The binder covered a mixed surface on a flavin reductase like domain-containing protein from Pseudomonadota. Strands supplied small and aromatic side chains, while the neighbouring helices and loops added several lysines and an arginine. Nothing here was measured in a binding experiment: all structures and outcomes came from computational prediction.

Target sequence: MIEVTEFKNAMSLLTSAVNVVTTVGSSGRYGFTASAVCSVTDTPPTLLVCMNKASNSHVHFVENKILSVNVLKAHHQHISKAFASKMSPEERFECGEWTELETGSPVLEDALVSFDCQIDQIQEVGTHTIFICHIKAIQQSEHDKSLVYFNRAYHHVGQSETT

Starting binder sequence: GKEEIQEYIDEAYDFMLELIEENGGKVTQDEMKELAEKLAEEYLKKFGDEEEAEEVLDTLEVFVFFEFNN

Folding the sequences together gives this model.
């Protein structure tokens, strides 16, 4: 039907915000760079996150049942790279300044916006898991340009000074 | 310079995607990350610019990550 590379080439044109999704448990903090994040409903406030089951962090999200979605600013490109790299969890978290809100999941202090969530449903779809999450707290920092990924490159989307 | 980096990256993307297709999606993310490292090393040997080779590596690692995780 659809070849894997045909699918990957087509999906590269789907412009996406870049996020770092984090969790915490008894063994420490974990996180990964993600573009597969979507609003679901506001009744109750709900988002979803897709995650590759092959990730070393996957078991921790499933066991911890909490996560934060940290939406990145344009100047956070280095954080996006770190959470997509071979770095250890400790090295990845050293790239930013982290706090917590309600669940304890790491929240990037200067993210464009952070959603602190309780995982409500876990669905397996092929190689990936969909986490359906209830938003428990939100932190927003100063408005700035957002970081997006499109056509296999980072881009910056910003507002003008007057808008 | 920048044009040389982009041409190399575009060719690297095509090579990596062709390899994924030829193996029916059996290649792993770790295997492709290792390939990204080798392609950046080849850039360094051919052009001798460490800063540019590091940019190639960073770009290819991000590409591999997004292709396998989203």
């Amino acid at each position: 039907m659809i070849e894997v590379t045909e699918f990957k080439n087509a999906m590269s044109l789907l412009t996406s915000a870049v996020n770092v999704v984090t969790t915490v448990g008894s063994s420490g903090r974990y996180g990964f760079t993600a573009s597969a994040v979507c609003s679901v409903t506001d009744t109750p406030p709900t988002l979803l996150v897709c995650m590759n089951k092959a990730s070393n962090s996957h078991v921790h999200f499933v066991e911890n049942k909490i996560l934060s979605v940290n939406v990145l600013k344009a100047h956070h490109q280095h954080i996006s790279k770190a959470f997509a790299s071979k770095m250890s969890p400790e090295e990845r978290f050293e790239c930013g300044e982290w706090t917590e809100l309600e669940t304890g999941s790491p929240v990037l202090e200067d993210a464009l916006v952070s959603f602190d969530c309780q995982i409500d449903q876990i669905q397996e779809v092929g190689t990936h898991t969909i986490f359906i999450c209830h938003i428990k707290a939100i932190q927003q920092s100063e408005h700035d340009k957002s970081l997006v990924y499109f056509n296999r490159a980072y881009h910056h989307v910003g507002q003008s000074e007057t808008t | 310079g920048k044009e040389e980096i982009q041409e190399y990256i575009d060719e690297a993307y095509d090579f990596m995607l062709e390899l994924i297709e030829e193996n029916g999606g059996k290649v792993t993310q770790d295997e492709m990350k290792e390939l990204a490292e080798k392609l950046a090393e080849e850039y360094l040997k051919k052009f001798g610019d460490e800063e540019e080779a590091e940019e190639v590596l960073d770009t290819l690692e991000v590409f591999v990550f997004f292709e396998f995780n989203n």

The binder had three helices. The first lay against the target's T5, K8 and R152, and the second reached A84 and K86. The third ran over the target's strands, with the binder's V62, F65 and F66 facing them, and led into a short tail.

Trial 1 changed L to Y at position 17 and F to H at position 68. The design was predicted to bind more weakly. Binder Y17 left the target's K8, where leucine had rested, and hydrogen bonded to R152, while binder H68 kept the backbone hydrogen bond to target N52. Binder E67 lost its salt bridge to R152, so the tyrosine may have displaced a useful partner. The starting design was kept.

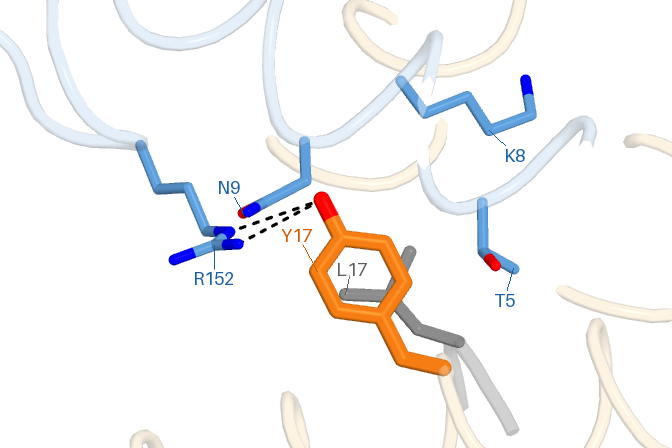
L to Y at binder position 17 near target K8 and R152, with the old side chain gray, the new one orange and target residues blue. Dashes in these pictures mark polar contacts in a single prediction; the description keeps to bonds found in a majority of the models.

Trial 2 combined Y to K at position 13, K to Y at position 33 and E to Y at position 61. The predicted effect was positive, and all three were carried forward. Binder K13 and Y33 preserved hydrogen bonds to the target backbone at R152 and A84, respectively. Binder Y61 lay against target S85 and K86, where glutamate had made no lasting contact. A ring can cover the hydrocarbon part of a lysine, which plausibly helped, though the substitutions were not tested separately.

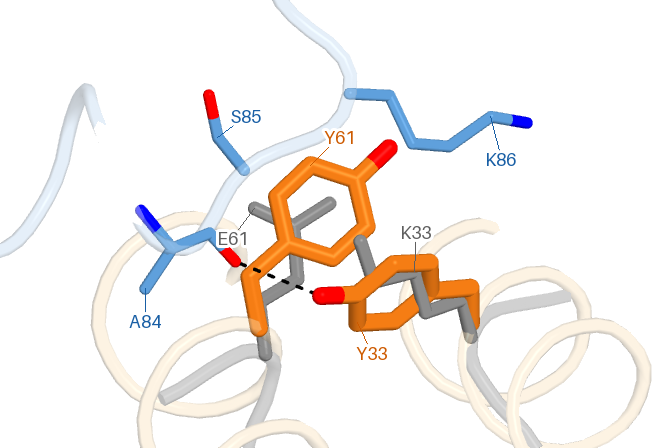
K to Y at position 33 and E to Y at position 61, with target A84, S85 and K86.

Trial 3 introduced Y to L at position 33, E to S at position 37 and F to W at position 66. Together they were predicted to be deleterious, and were discarded. The binder's second helix lost its hydrogen bond to target A84 and its salt bridge to K86. Binder W66 kept the phenylalanine's contacts and added a hydrogen bond to target Y154, apparently too little compensation.

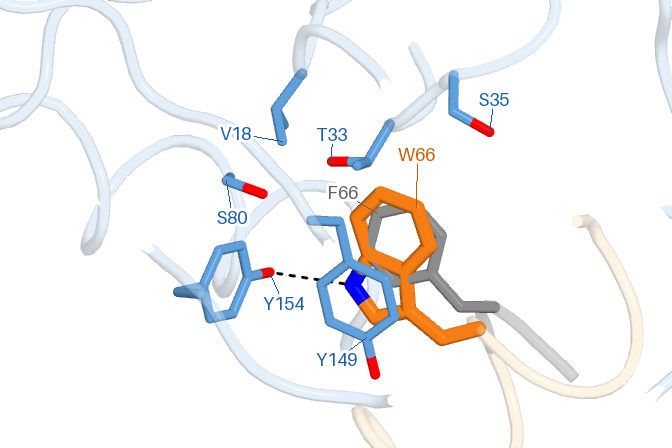
F to W at position 66 among target V18, T33, S35, Y149 and Y154.

Trial 4 made Y to F at position 33, V to I at position 62 and E to V at position 67. Binding was predicted to be much weaker than for the best design so far. Lacking a hydroxyl, binder F33 lost the hydrogen bond to target A84. Binder I62 no longer met target K81 or Y149, and the uncharged V67 gave up the salt bridge to R152. These scattered losses probably added up, and nothing was retained.

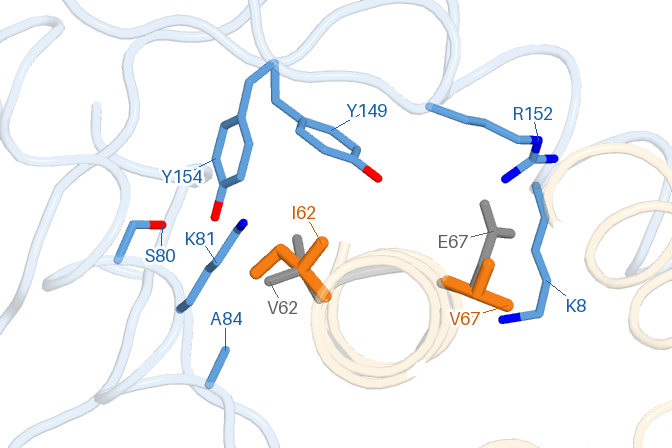
V to I at position 62 and E to V at position 67, with target K8, K81, Y149, R152 and Y154.

In trial 5, V to I at position 62 came with F to L at position 66. The predicted effect was negative, so both were dropped. Binder I62 traded target Y149 for T33 and A84. Binder L66 reached only target Y149, whereas the phenylalanine had also touched V18, T33 and S35, suggesting that leucine was too small for the space.

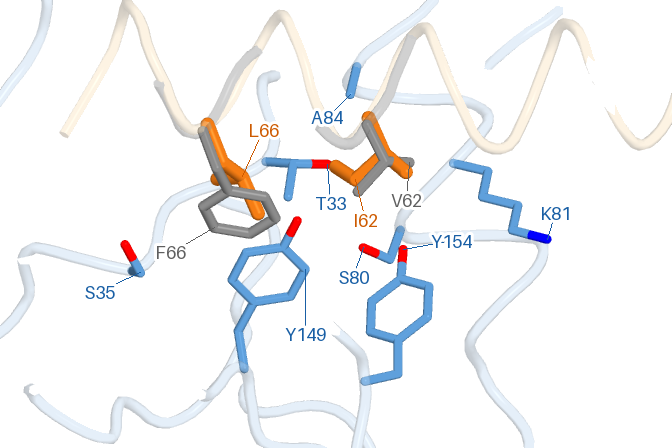
V to I at position 62 and F to L at position 66, with target T33, S35, A84 and Y149.

Trial 6 paired L to G at position 17 with E to A at position 67. This variant was predicted to bind more weakly and was set aside. Both of the old side chains had touched the target's R152, and neither replacement reached it, although the backbone hydrogen bond from position 67 to target K8 survived. Glycine also tends to destabilize helices, a possible further cost.

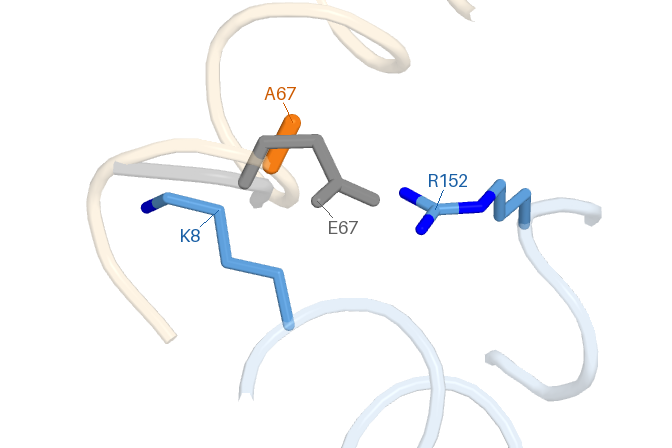
E to A at position 67, with target K8 and R152.

Trial 7 changed E to D at position 21 and E to Y at position 67. The pair was predicted to be beneficial and entered the best design so far. The shorter binder D21 only grazed target T5. Binder Y67 gave up the salt bridge but lay against both K8 and R152 of the target. Aromatic rings associate well with positively charged side chains, which may explain why the acid was dispensable.

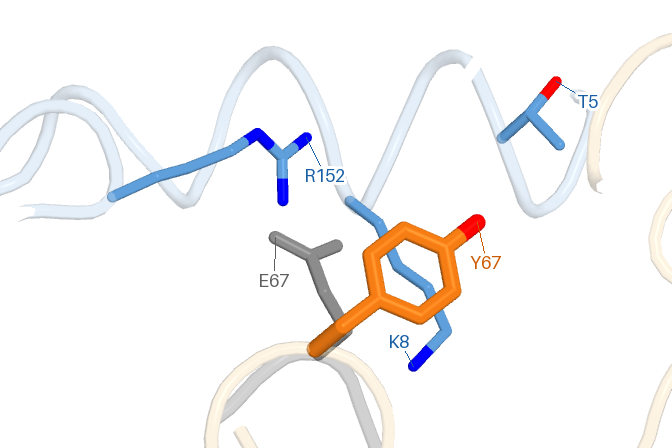
E to Y at position 67 beside target K8 and R152.

Trial 8 tested Y to F at position 67 and N to H at position 69. Weaker binding was predicted, and neither was kept. Binder F67 still touched target K8 but lost R152, hinting that the tyrosine's hydroxyl gave useful reach. Binder H69 retained the backbone hydrogen bond to target H128 but lost the asparagine's bond to N52.

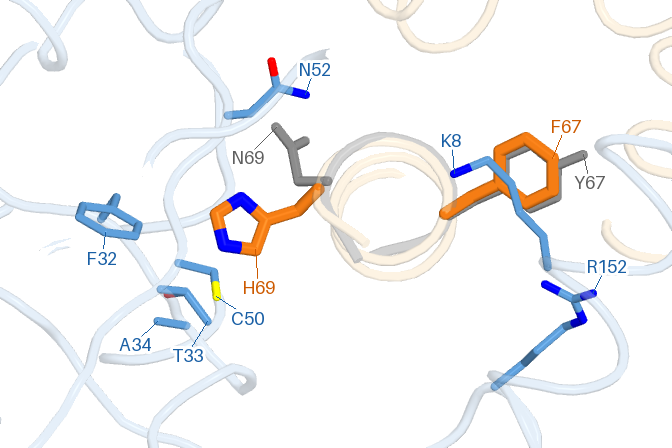
Y to F at position 67 and N to H at position 69, with target K8, N52 and R152.

Trial 9 brought Y to D at position 33, Y to L at position 67 and F to L at position 68. The set was predicted to be strongly deleterious and was rejected. Binder D33 stayed beside target K86 without forming a salt bridge, and lost the hydrogen bond to A84. Binder L67 fell short of target R152, and L68 lost the backbone bond to N52. The smaller side chains seemed to loosen the interface in several places.

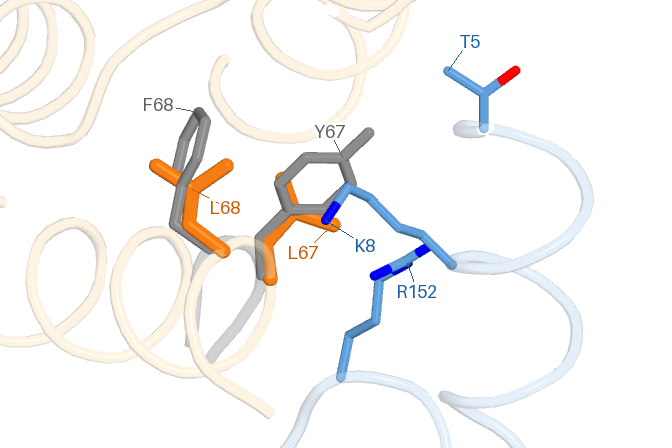
Y to L at position 67 and F to L at position 68, with target T5, K8 and R152.

Trial 10 involved K to F at position 13, Y to W at position 61 and N to I at position 69. The predicted effect was large and negative, leaving the best design so far unchanged. Binder F13 touched target R152 but could not donate a hydrogen bond to its backbone. Binder W61 came away from target S85 and K86, and I69 lost the bonds to N52 and H128. Added nonpolar bulk apparently did not replace these polar links.

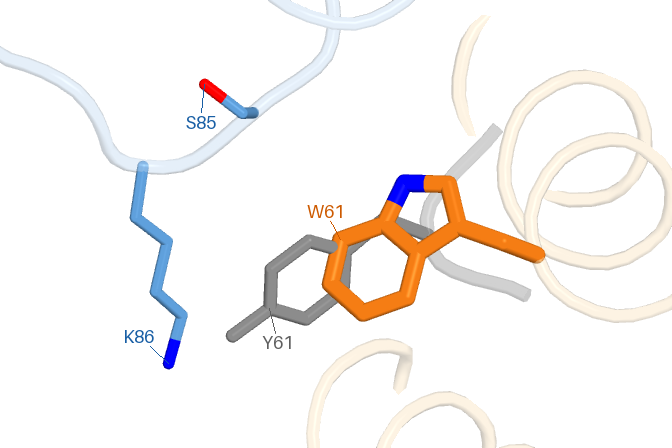
Y to W at position 61, with target S85 and K86.

Trial 11 changed K to W at position 13, D to T at position 21 and F to V at position 65. The design was predicted to bind far more weakly and went no further. Binder W13 lost the hydrogen bond to target R152, and Y67 also slipped off that arginine, a possible source of the decline. Binder T21, like the aspartate, hardly met target T5, while V65 kept A84 but lost T33.

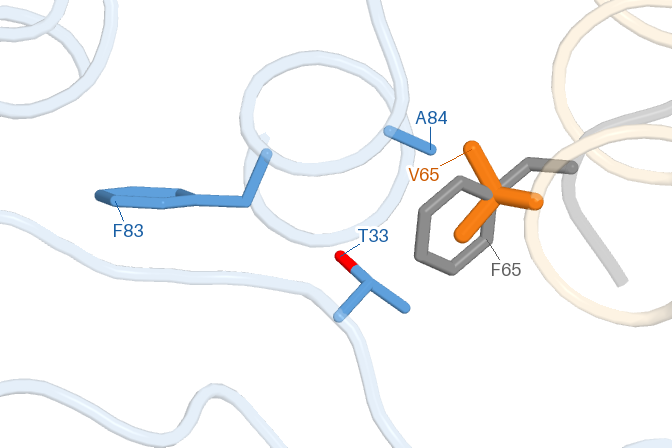
F to V at position 65, with target T33, F83 and A84.

Trial 12 combined V to A at position 62, F to S at position 65 and N to I at position 70. Tighter binding was predicted, and this became the best design so far. Binder A62 retained only target Y154, and S65 only A84. Binder I70 exchanged a hydrogen bond to target S35 for nonpolar contact with K8 and M11. Meanwhile binder T59 gained a hydrogen bond to target K81, and F66 reached Y154. The smaller residues may have let the helix settle differently, or the tail may have supplied the gain.

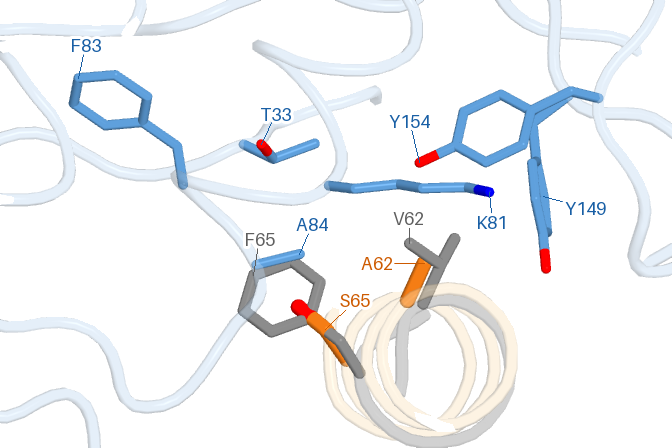
V to A at position 62 and F to S at position 65, with target T33, K81, A84 and Y154.

Trial 13 made D to S at position 58, N to Q at position 69 and I to V at position 70. These were predicted to be beneficial and were adopted. Binder S58 added a hydrogen bond to target K81, which the aspartate had only touched. The longer Q69 reached target A34 and made a backbone hydrogen bond to H128. Binder V70 nestled against target F7 and M11 while its backbone bonded to K8, suggesting a better-seated tail.

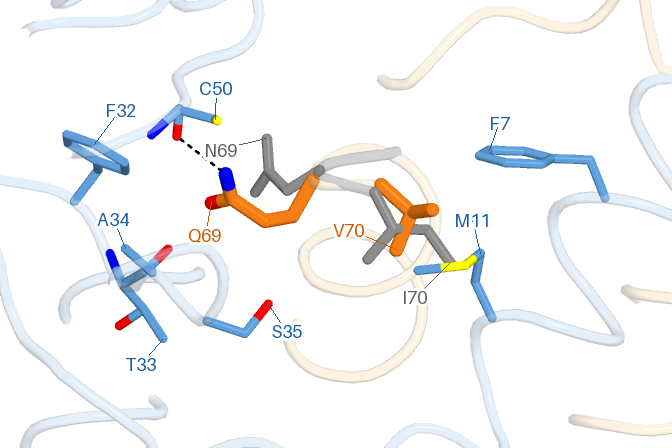
N to Q at position 69 and I to V at position 70, with target F7, M11 and A34.

Trial 14 introduced D to E at position 21, A to D at position 62 and Y to M at position 67. The variant was predicted to bind much more weakly and was discarded. Binder D62 formed a salt bridge with target K81 and a hydrogen bond to Y154, but binder E55, S58 and T59 all lost interactions with that lysine. The new acid may thus have competed with its neighbours. Binder M67 also lost target R152, and E21 lacked the hydrogen bond to T5 that D21 had by then formed.

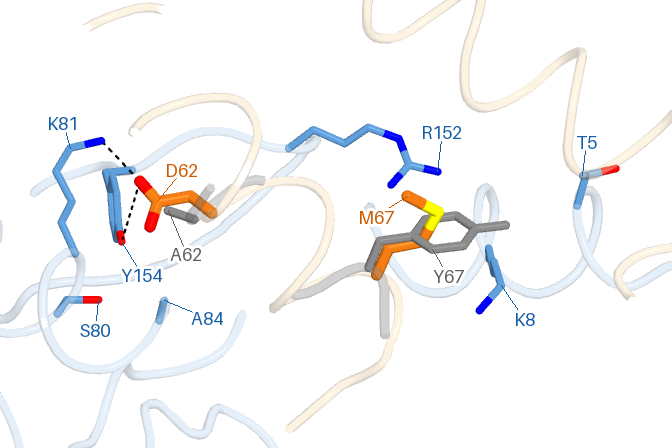
A to D at position 62 and Y to M at position 67, with target K8, K81, R152 and Y154.

Trial 15 paired L to Y at position 17 with S to K at position 58. The predicted effect was negative, and both were dropped. As in trial 1, binder Y17 hydrogen bonded to target R152 while position 67 lost an interaction with it, again suggesting competition. Binder K58 lost the serine's hydrogen bond to target K81 and put a like charge beside it.

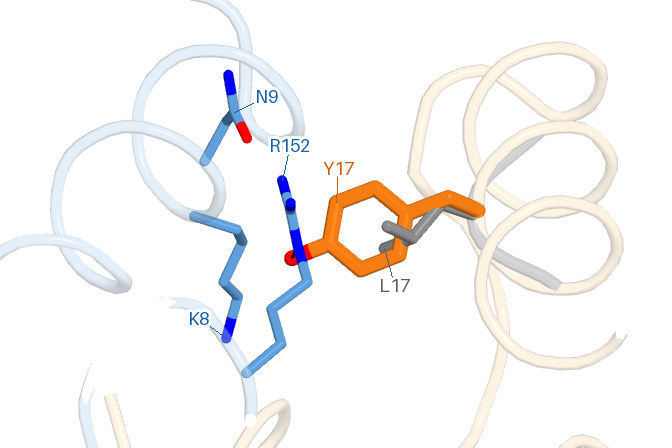
L to Y at position 17, with target K8, N9 and R152.

Trial 16 changed L to K at position 17, I to A at position 20 and E to D at position 37. The combination was predicted to be deleterious and was not kept. Binder K17 only brushed target R152, perhaps because of charge repulsion. Binder A20 remained marginal to target T5, and D37 preserved the salt bridge to K86. Binder D21 and V70 also lost interactions with target T5 and F7, respectively.

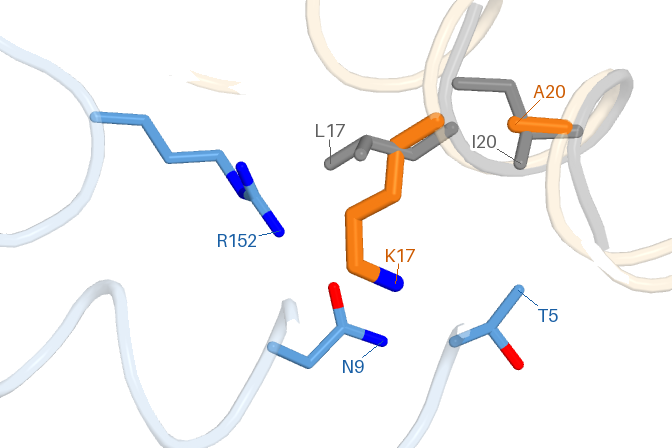
L to K at position 17 and I to A at position 20, with target T5, N9 and R152.

Trial 17 tested Y to W at position 61 and F to T at position 66. The design was predicted to bind more weakly and was set aside. Binder W61 held target S85 and K86 this time. Binder T66, however, kept only target Y149 and lost V18, T33, S35 and Y154, making the missing ring the likelier cause.

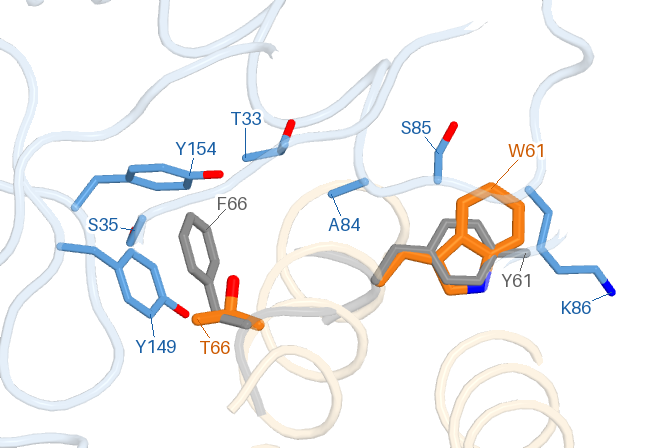
F to T at position 66 and Y to W at position 61, with target T33, S35, S85, K86, Y149 and Y154.

The best design overall came from trial 13 and carried the substitutions of trials 2, 7, 12 and 13. It was predicted to bind far more tightly than the starting design, and its interface was modelled with confidence.

Final binder sequence: GKEEIQEYIDEAKDFMLELIDENGGKVTQDEMYELAEKLAEEYLKKFGDEEEAEEVLSTLYAFVSFYFQV

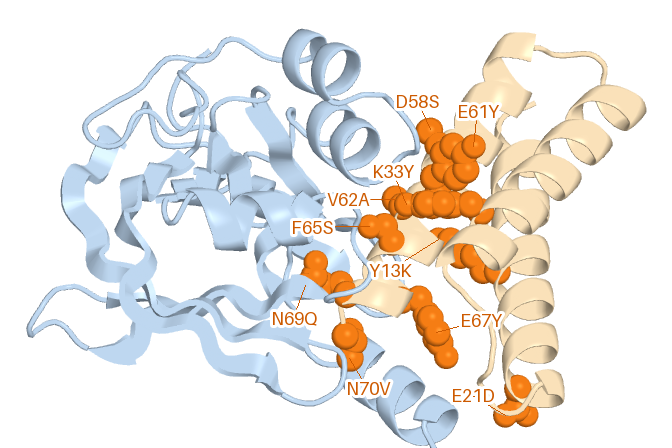
The whole final complex, with the target pale blue, the binder pale orange and side chains that differ from the start as orange spheres.

Because substitutions always came in groups, the preferences at single positions remained inferences. The predictions favored phenylalanine at binder position 66, spanning target V18, T33, S35, Y149 and Y154, with small residues nearby at positions 62 and 65. Around target R152 they favored tyrosine at position 67, leucine at 17 and a hydrogen bond donor such as lysine at 13. The target's A84 to K86 stretch was best served by tyrosines at positions 33 and 61 and an acid at 37, and its K81 by binder E55, S58 and T59. At the binder's far end, glutamine at position 69 and valine at 70 suited target A34, F7 and M11.

The predictions disfavored designs that shrank position 66, lost the hydrogen bond from position 33, or let position 67 drift from target R152. They also went against designs with lysine at position 17 or 58, beside the target's positive charges, and those whose new polar contacts came at the expense of existing ones.